The target is the type I-F CRISPR-associated endoribonuclease Cas6/Csy4.

Target sequence: MRPDVYCNVELRGRQGLPAALFVGKALSILHPHFSKHSDTFAVAFPELWKGDVPSPGKTLRLFSTDRDALEAALDLLEQDPHLRDLLNLQRVRKVPEAWEGPWVVHERFRVPSRKGKDETHQAKRLRLRASRLAEAQRLPYLKLRSRSNGQEFSLFFQTQEVSAFPKFLGTPDGYGLSRPSAPVPLPKLE

Starting nanobody, numbered sequentially along its chain: QVQLVESGGGLVQAGGSLRLSCAASGSIVLILPGGWYRQAPGKERELVAAIRVTGATYYADSVKGRFTISRDNAKNTVYLQMNSLKPEDTAVYYCNFIFLGVRDGDIITNDYWGKGTPVTVSS

Here is the predicted structure of the unmutated complex.
Amino acid sequence: MRPDVYCNVELRGRQGLPAALFVGKALSILHPHFSKHSDTFAVAFPELWKGDVPSPGKTLRLFSTDRDALEAALDLLEQDPHLRDLLNLQRVRKVPEAWEGPWVVHERFRVPSRKGKDETHQAKRLRLRASRLAEAQRLPYLKLRSRSNGQEFSLFFQTQEVSAFPKFLGTPDGYGLSRPSAPVPLPKLE
Amino acid sequence: QVQLVESGGGLVQAGGSLRLSCAASGSIVLILPGGWYRQAPGKERELVAAIRVTGATYYADSVKGRFTISRDNAKNTVYLQMNSLKPEDTAVYYCNFIFLGVRDGDIITNDYWGKGTPVTVSS
Repeated sequence: MRPDVYCNVELRGRQGLPAALFVGKALSILHPHFSKHSDTFAVAFPELWKGDVPSPGKTLRLFSTDRDALEAALDLLEQDPHLRDLLNLQRVRKVPEAWEGPWVVHERFRVPSRKGKDETHQAKRLRLRASRLAEAQRLPYLKLRSRSNGQEFSLFFQTQEVSAFPKFLGTPDGYGLSRPSAPVPLPKLE
Repeated sequence: QVQLVESGGGLVQAGGSLRLSCAASGSIVLILPGGWYRQAPGKERELVAAIRVTGATYYADSVKGRFTISRDNAKNTVYLQMNSLKPEDTAVYYCNFIFLGVRDGDIITNDYWGKGTPVTVSS
């Protein structure tokens, strides 16, 4: 996917709750719209903090290949009665046509499932699982709700800045993030 | 199920000290920041102190230099040492732990809260 337009969606915190919680709520609202528009939306976190307590920050940068689809997504956010008083939407902007770098890739971070049947491979799997759970403690995350089963989960992600455009492009997942080994590079705009 | 057991609250004179503890039990793989919050009557709950599994700490400005948060990872216990207590520290103190679980390749963060332990600081 290569985006044509974007909008910064800024969320305020409320009642002692951090802004990142409401960024997660915004992304949960957008997920059905993203799922209906394959390869159309991706998200970035321009205020990502990687320091002592990692955070996605207060701004969701929403990229799209389709201005009308982007504006419909913004309307969904503004219609939500719990979110609309916390939103600060910047205007829709064009992605610069001659962007030469850098790019960011926000990749969904997952942990190997536990099988328990193959004892030979289970020890290696459990060590990898433990290693990735420890790594997750240093990653930003968003609390989301799965549409398939209604359960809450936490979407952890890793971020890489790349100076060269990748040879192979991925398709964003239903939350607008890169899948493992399938980069969706987004312009690291100001 | 995870249970949080808070202890160490009570009545103390201004200038005194208390040590709160919060022990977590259950299936605990990893713990993100543990912390202490407080809520005074008629006020919103506020973060007092937090500590990561790495030992890194955060303190609210109102308690810096007087309160010390620590943790024992082997016991899944977080402590709050409260020195030089003031009447303004009067509140119900709640501990909070965030646990990591995994389901179908997704990480689950679970926020757990204690029942609260009252602290009263008399003049």

Nothing here is measured in a lab: every structure and every effect is a computed prediction.

## D104S and I107P

Problem: In the binder's CDR3, Asp104 hydrogen-bonds through its backbone to target Arg110. Ile107 packs against target Phe109, Val111 and Phe156 and pairs backbones with Ser154. Suppose D104S and I107P are introduced. What happens to binding?

Solution: It probably weakens, and the starting design remains the parent. The variant cannot be placed reliably on the target. Proline's missing amide hydrogen may disrupt the backbone pairing, though either substitution could contribute.

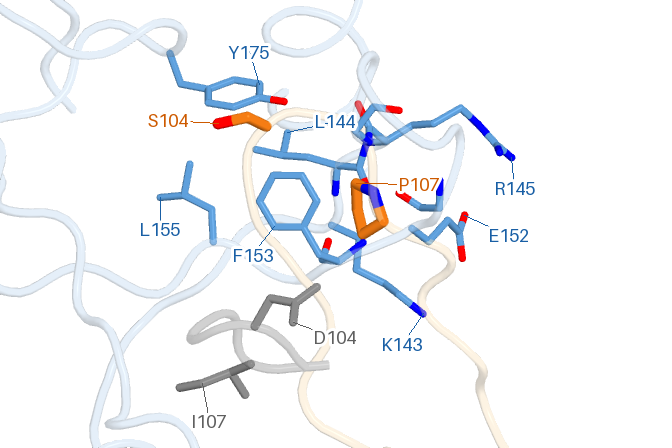
I107P and D104S laid onto the parent's pose, with old side chains gray, new ones orange, and target residues including Gln151 and Phe153 blue. Dashes in these pictures mark polar contacts in a single prediction; some don't hold up in repeat predictions, and the text doesn't count them.

## R103A and T109Q

Problem: CDR3 Arg103 hydrogen-bonds to target Gln151. Binder Thr109 lies against target Tyr141 and Phe156 and hydrogen-bonds with Lys143 and Ser154. Do R103A and T109Q leave binding unchanged?

Solution: No, predicted binding goes down, so the parent stays. No dependable pose emerges. Glutamine may fit threonine's snug site poorly, but losing the arginine could also matter.

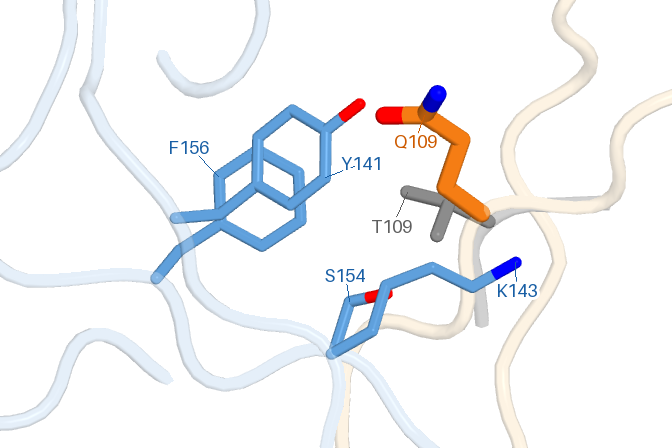
T109Q laid onto the parent's pose, with target Tyr141, Lys143, Ser154 and Phe156.

## V29G

Problem: CDR1 Val29 only grazes target Leu133. Say whether V29G raises binding.

Solution: It doesn't; predicted binding is flat, and the parent is kept. Glycine makes no lasting target contact, suggesting that this side chain contributes little.

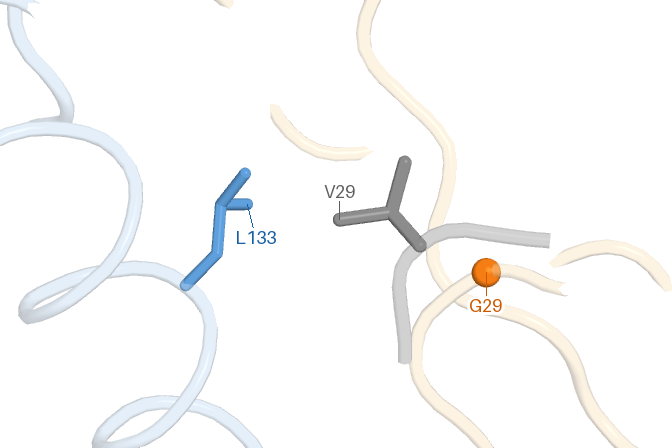
V29G with target Leu133.

## V53T, D106N and I107L

Problem: CDR2 Val53 brushes target Gln137. CDR3 Asp106 forms salt bridges with target Arg108 and Arg110, while Ile107 rests on target Phe109, Val111 and Phe156. Is the combined effect of V53T, D106N and I107L on affinity enhancing, neutral or detrimental?

Solution: Enhancing, by prediction, and this variant becomes the parent. Thr53 hydrogen-bonds to target Gln137, and Asn106 to target Arg108. Leu107 retains target Val111, Phe156 and the Ser154 pairing. The new hydrogen bonds may offset the lost salt bridges, including binder Asp111's with target Lys143, but no single substitution can take the credit.

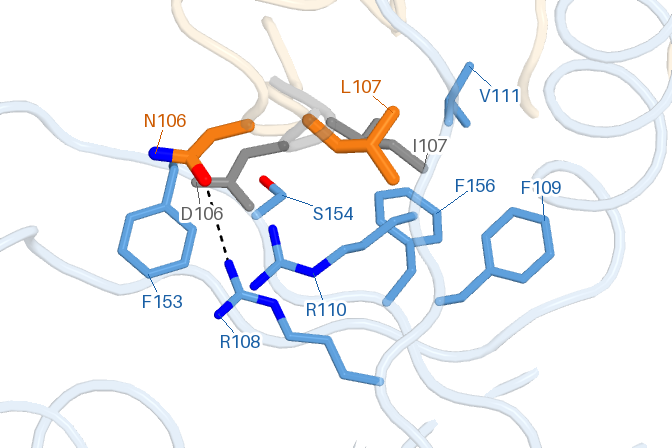
I107L and D106N with target Arg108, Arg110, Val111 and Phe156.

## L107T

Problem: Binder Leu107 sits against target Val111 and Phe156. Could you tell me whether L107T improves affinity?

Solution: No, predicted affinity drops, and leucine stays. Threonine keeps target Phe156 and the Ser154 backbone bond but loses Val111. It is probably too short and polar for this hydrophobic patch.

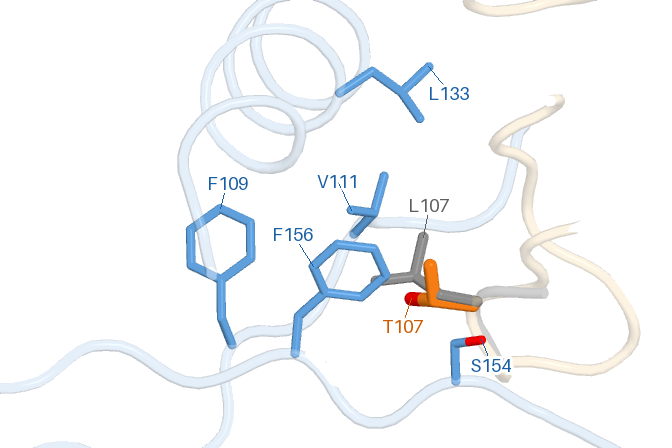
L107T with target Val111, Ser154 and Phe156.

## T54I, D104N and N106R

Problem: CDR2 Thr54 has no stable target contact. In CDR3, Asp104 skims target Gln151, and Asn106 hydrogen-bonds to target Arg108. Can the T54I, D104N, N106R variant out-bind the parent?

Solution: No, it ties in the prediction and is set aside. Ile54 finds no partner either. Asn104 hydrogen-bonds to target Gln151 and Arg106 to target Ser146, but the new positive charge lies near target Arg108. Repulsion may cancel the gains.

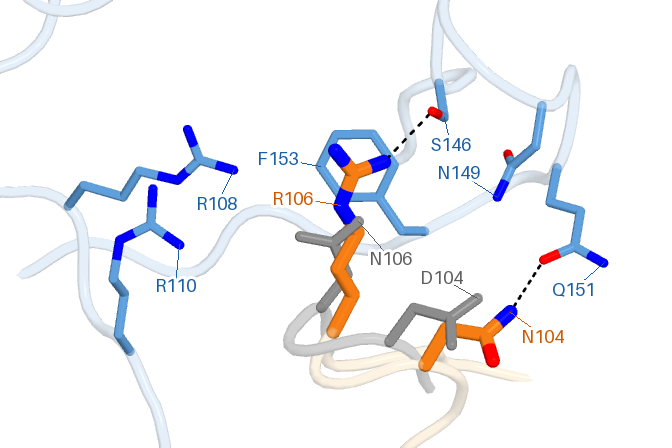
N106R and D104N with target Arg108, Ser146 and Gln151.

## P33M

Problem: CDR1 Pro33 makes slight contact with target Gln137. Suppose P33M is introduced. What happens to binding?

Solution: It likely improves, and P33M is carried forward. Methionine merely brushes target Val53. Binder Leu30 gains packing against target Gln137, while binder Arg52 lets go of target Gly51 and Asp52. Direct contacts hardly explain the gain; removing proline may let CDR1 settle differently.

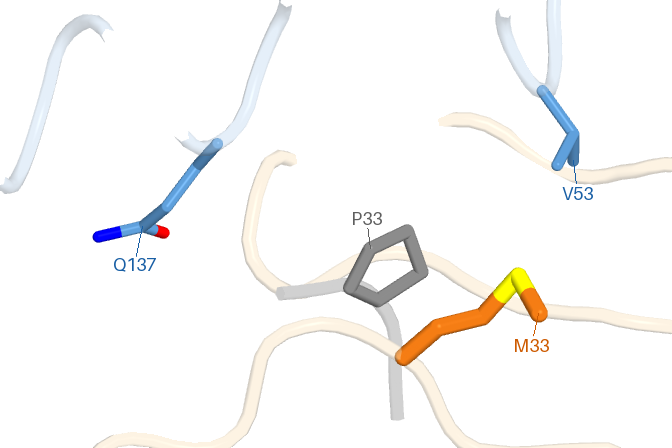
P33M with target Val53 and Gln137.

## L32T, R52N and T57R

Problem: CDR1 Leu32 lies against target Gln137 and Tyr141. CDR2 Arg52 contacts target Pro54 and hydrogen-bonds to Gln137's backbone, while binder Thr57 grazes target Asp52. Do L32T, R52N and T57R leave binding unchanged?

Solution: No, predicted binding falls sharply, and the parent stands. Thr32 keeps target Gln137 but loses Tyr141, and Asn52 and Arg57 scarcely reach target Asp52. Shortening two engaged side chains probably does the harm, though their shares cannot be separated.

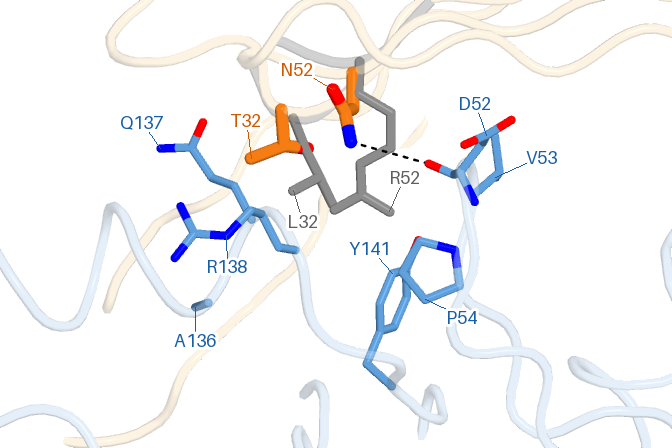
R52N and L32T with target Asp52, Pro54, Gln137 and Tyr141.

## V102E

Problem: CDR3 Val102 leans on target Arg129. Say whether V102E raises binding.

Solution: It doesn't; modelled binding is flat, so valine stays. Glutamate forms a salt bridge with target Arg129, contacts Ser113 and hydrogen-bonds to Arg114's backbone. The cost of stripping water from its charge may consume those gains.

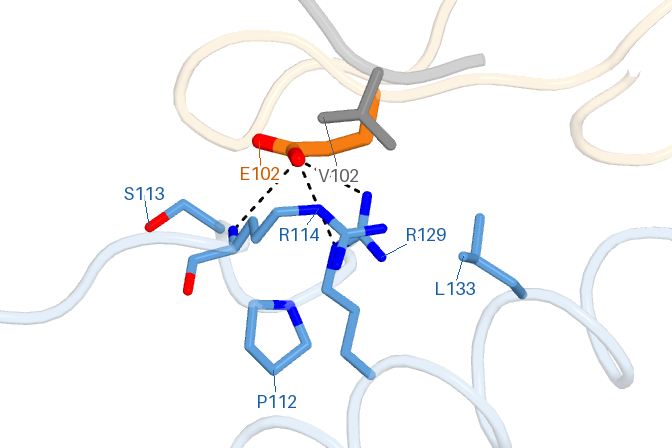
V102E with target Ser113, Arg114 and Arg129.

## L107Q

Problem: Binder Leu107 still covers target Val111 and Phe156. Classify the effect of L107Q on affinity: enhancing, neutral or detrimental?

Solution: Detrimental, as computed, and the parent is kept. Glutamine preserves those contacts and the bond to target Ser154, and adds Arg110, but binder Ile108 loses target Phe153. A polar amide probably suits this surface poorly even when it reaches it.

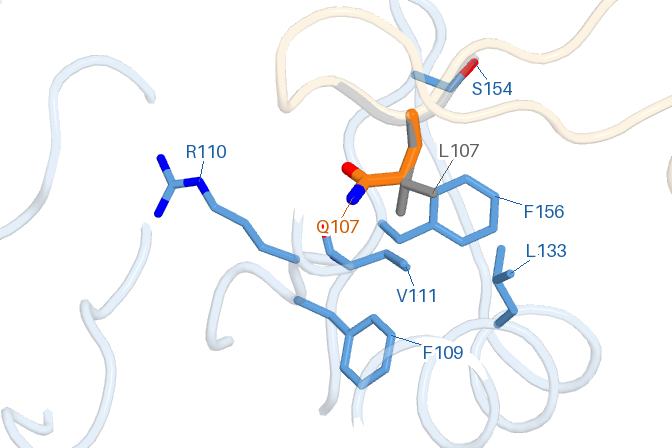
L107Q with target Arg110, Val111, Ser154 and Phe156.

## A56G

Problem: CDR2 Ala56 lightly touches target Asp52. Would you tell me whether A56G improves affinity?

Solution: Yes, predicted affinity improves, giving a new parent. Glycine itself only skims target Asp52 and Val53. However, binder Arg52 gains a hydrogen bond to target Pro54's backbone, binder Thr54 meets target Gln137, and binder Arg103 bonds to target Gln151. Glycine's backbone freedom may help CDR2 seat its neighbours.

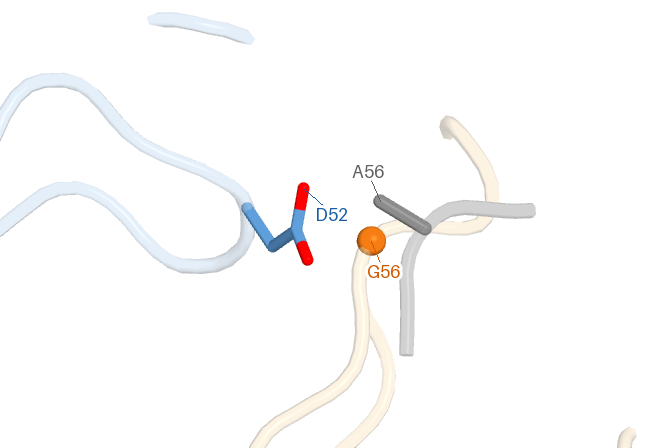
A56G with target Asp52.

## L107P

Problem: Binder Leu107 packs against target Val111 and Phe156 and pairs backbones with Ser154. Can the L107P variant out-bind the parent?

Solution: No, it is predicted to fall far short, and leucine stays. Proline contacts target Phe109, Val111 and Phe156, but the Ser154 bond disappears, and binder Arg103 loses target Gln151 and Glu152. Proline has no amide hydrogen to donate, and packing apparently cannot replace the backbone pairing.

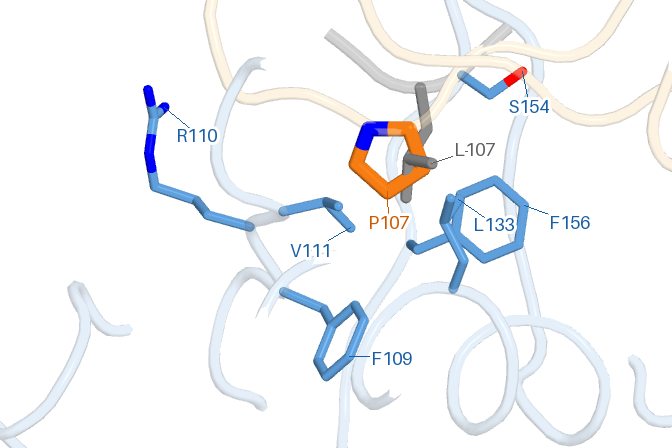
L107P with target Phe109, Val111, Ser154 and Phe156.

## L30E and L107F

Problem: CDR1 Leu30 rests on target Leu133, and CDR3 Leu107 on target Val111 and Phe156. Suppose L30E and L107F are introduced. What happens to binding?

Solution: It likely improves, and both substitutions join the parent. Phe107 keeps leucine's contacts, including the Ser154 pairing, and adds target Phe109, Arg110, Arg132, Leu133 and Ala136. Glu30 and the backbone of binder Ile31 hydrogen-bond to target Gln137. The ring plausibly fills the pocket more completely, but neither substitution is tested alone.

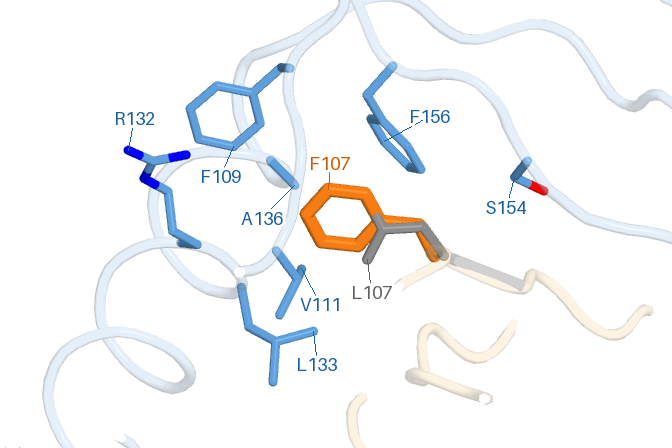
L107F with target Phe109, Val111, Arg132, Leu133, Ala136 and Phe156.

## R103L

Problem: CDR3 Arg103 hydrogen-bonds to the backbone of target Glu152. Does R103L leave binding unchanged?

Solution: Yes, predicted binding is essentially unchanged, and arginine is retained. Leucine holds no steady contact with the target, so that hydrogen bond appears dispensable.

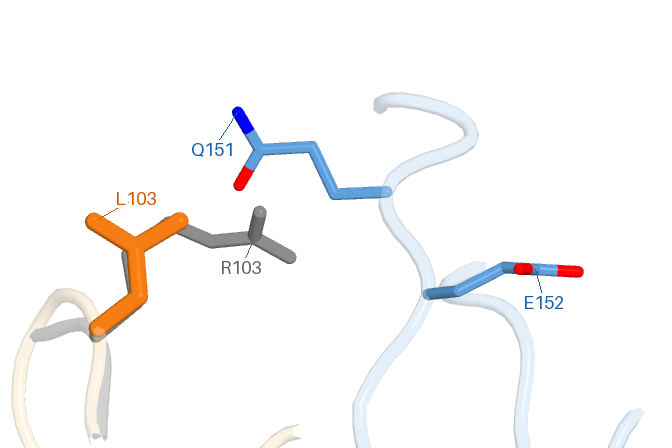
R103L with target Gln151 and Glu152.

## G105N and F107D

Problem: CDR3 Gly105 grazes target Val111, while Phe107 occupies the pocket around target Phe109, Leu133 and Phe156. Say whether G105N with F107D raises binding.

Solution: It doesn't; it greatly lowers predicted binding, and the parent stays. The variant has no reliable pose. Putting a small charged group in a largely hydrophobic pocket is a likely cause, though losing glycine may also strain the loop.

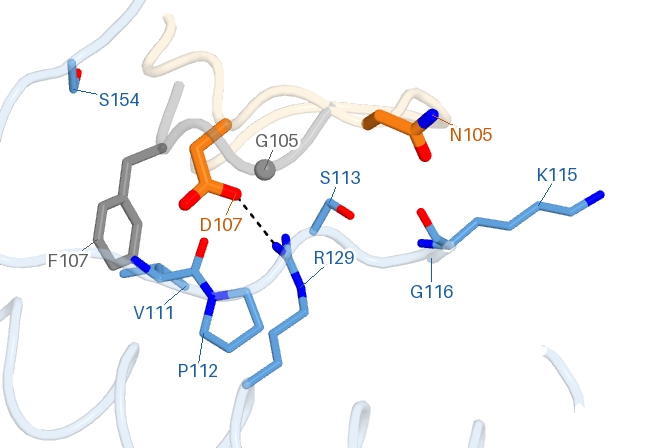
F107D and G105N with target Val111, Ser113, Arg129 and Ser154.

## What the predictions favor

The best design carries L30E, P33M, V53T, A56G, D106N and I107F, and is predicted to bind far better than the start.

Final sequence: QVQLVESGGGLVQAGGSLRLSCAASGSIVEILMGGWYRQAPGKERELVAAIRTTGGTYYADSVKGRFTISRDNAKNTVYLQMNSLKPEDTAVYYCNFIFLGVRDGNFITNDYWGKGTPVTVSS

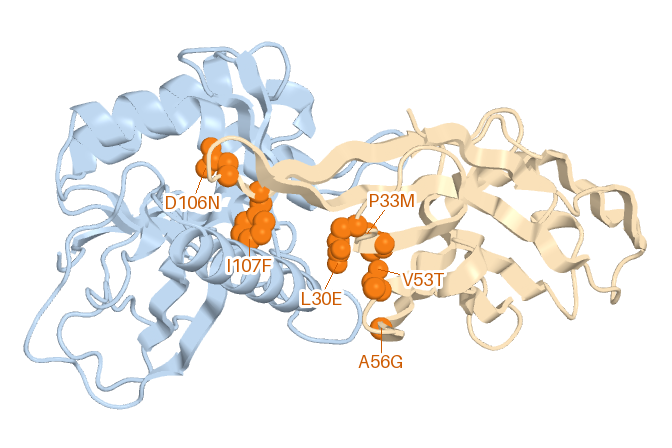
The final complex, with the target pale blue, the binder pale orange, and side chains that differ from the start as orange spheres.

CDR3 carries much of the modelled interface. At binder position 107, the predictions favor a large hydrophobic side chain, phenylalanine in the best design, on a backbone able to pair with target Ser154. Nearby, binder Leu100, Val102 and Ile108 supply nonpolar packing, Asn106 offers a neutral amide to target Arg108, and the small, polar Thr109 bonds to target Lys143 and Ser154.

CDR1 and CDR2 gather around target Gln137. The favored binder combines a hydrogen-bonding Glu30, a hydrophobic Leu32, a long Arg52 that reaches target backbone, and Thr53. Met33 and Gly56 each help, probably through loop shape. The substitutions tried alone at binder positions 29, 102 and 103 make little difference.

The predictions disfavor proline or polar side chains at binder position 107. On the less direct evidence of combined substitutions, they also caution against a negative charge there, shortening Leu32 and Arg52, or lengthening Thr109.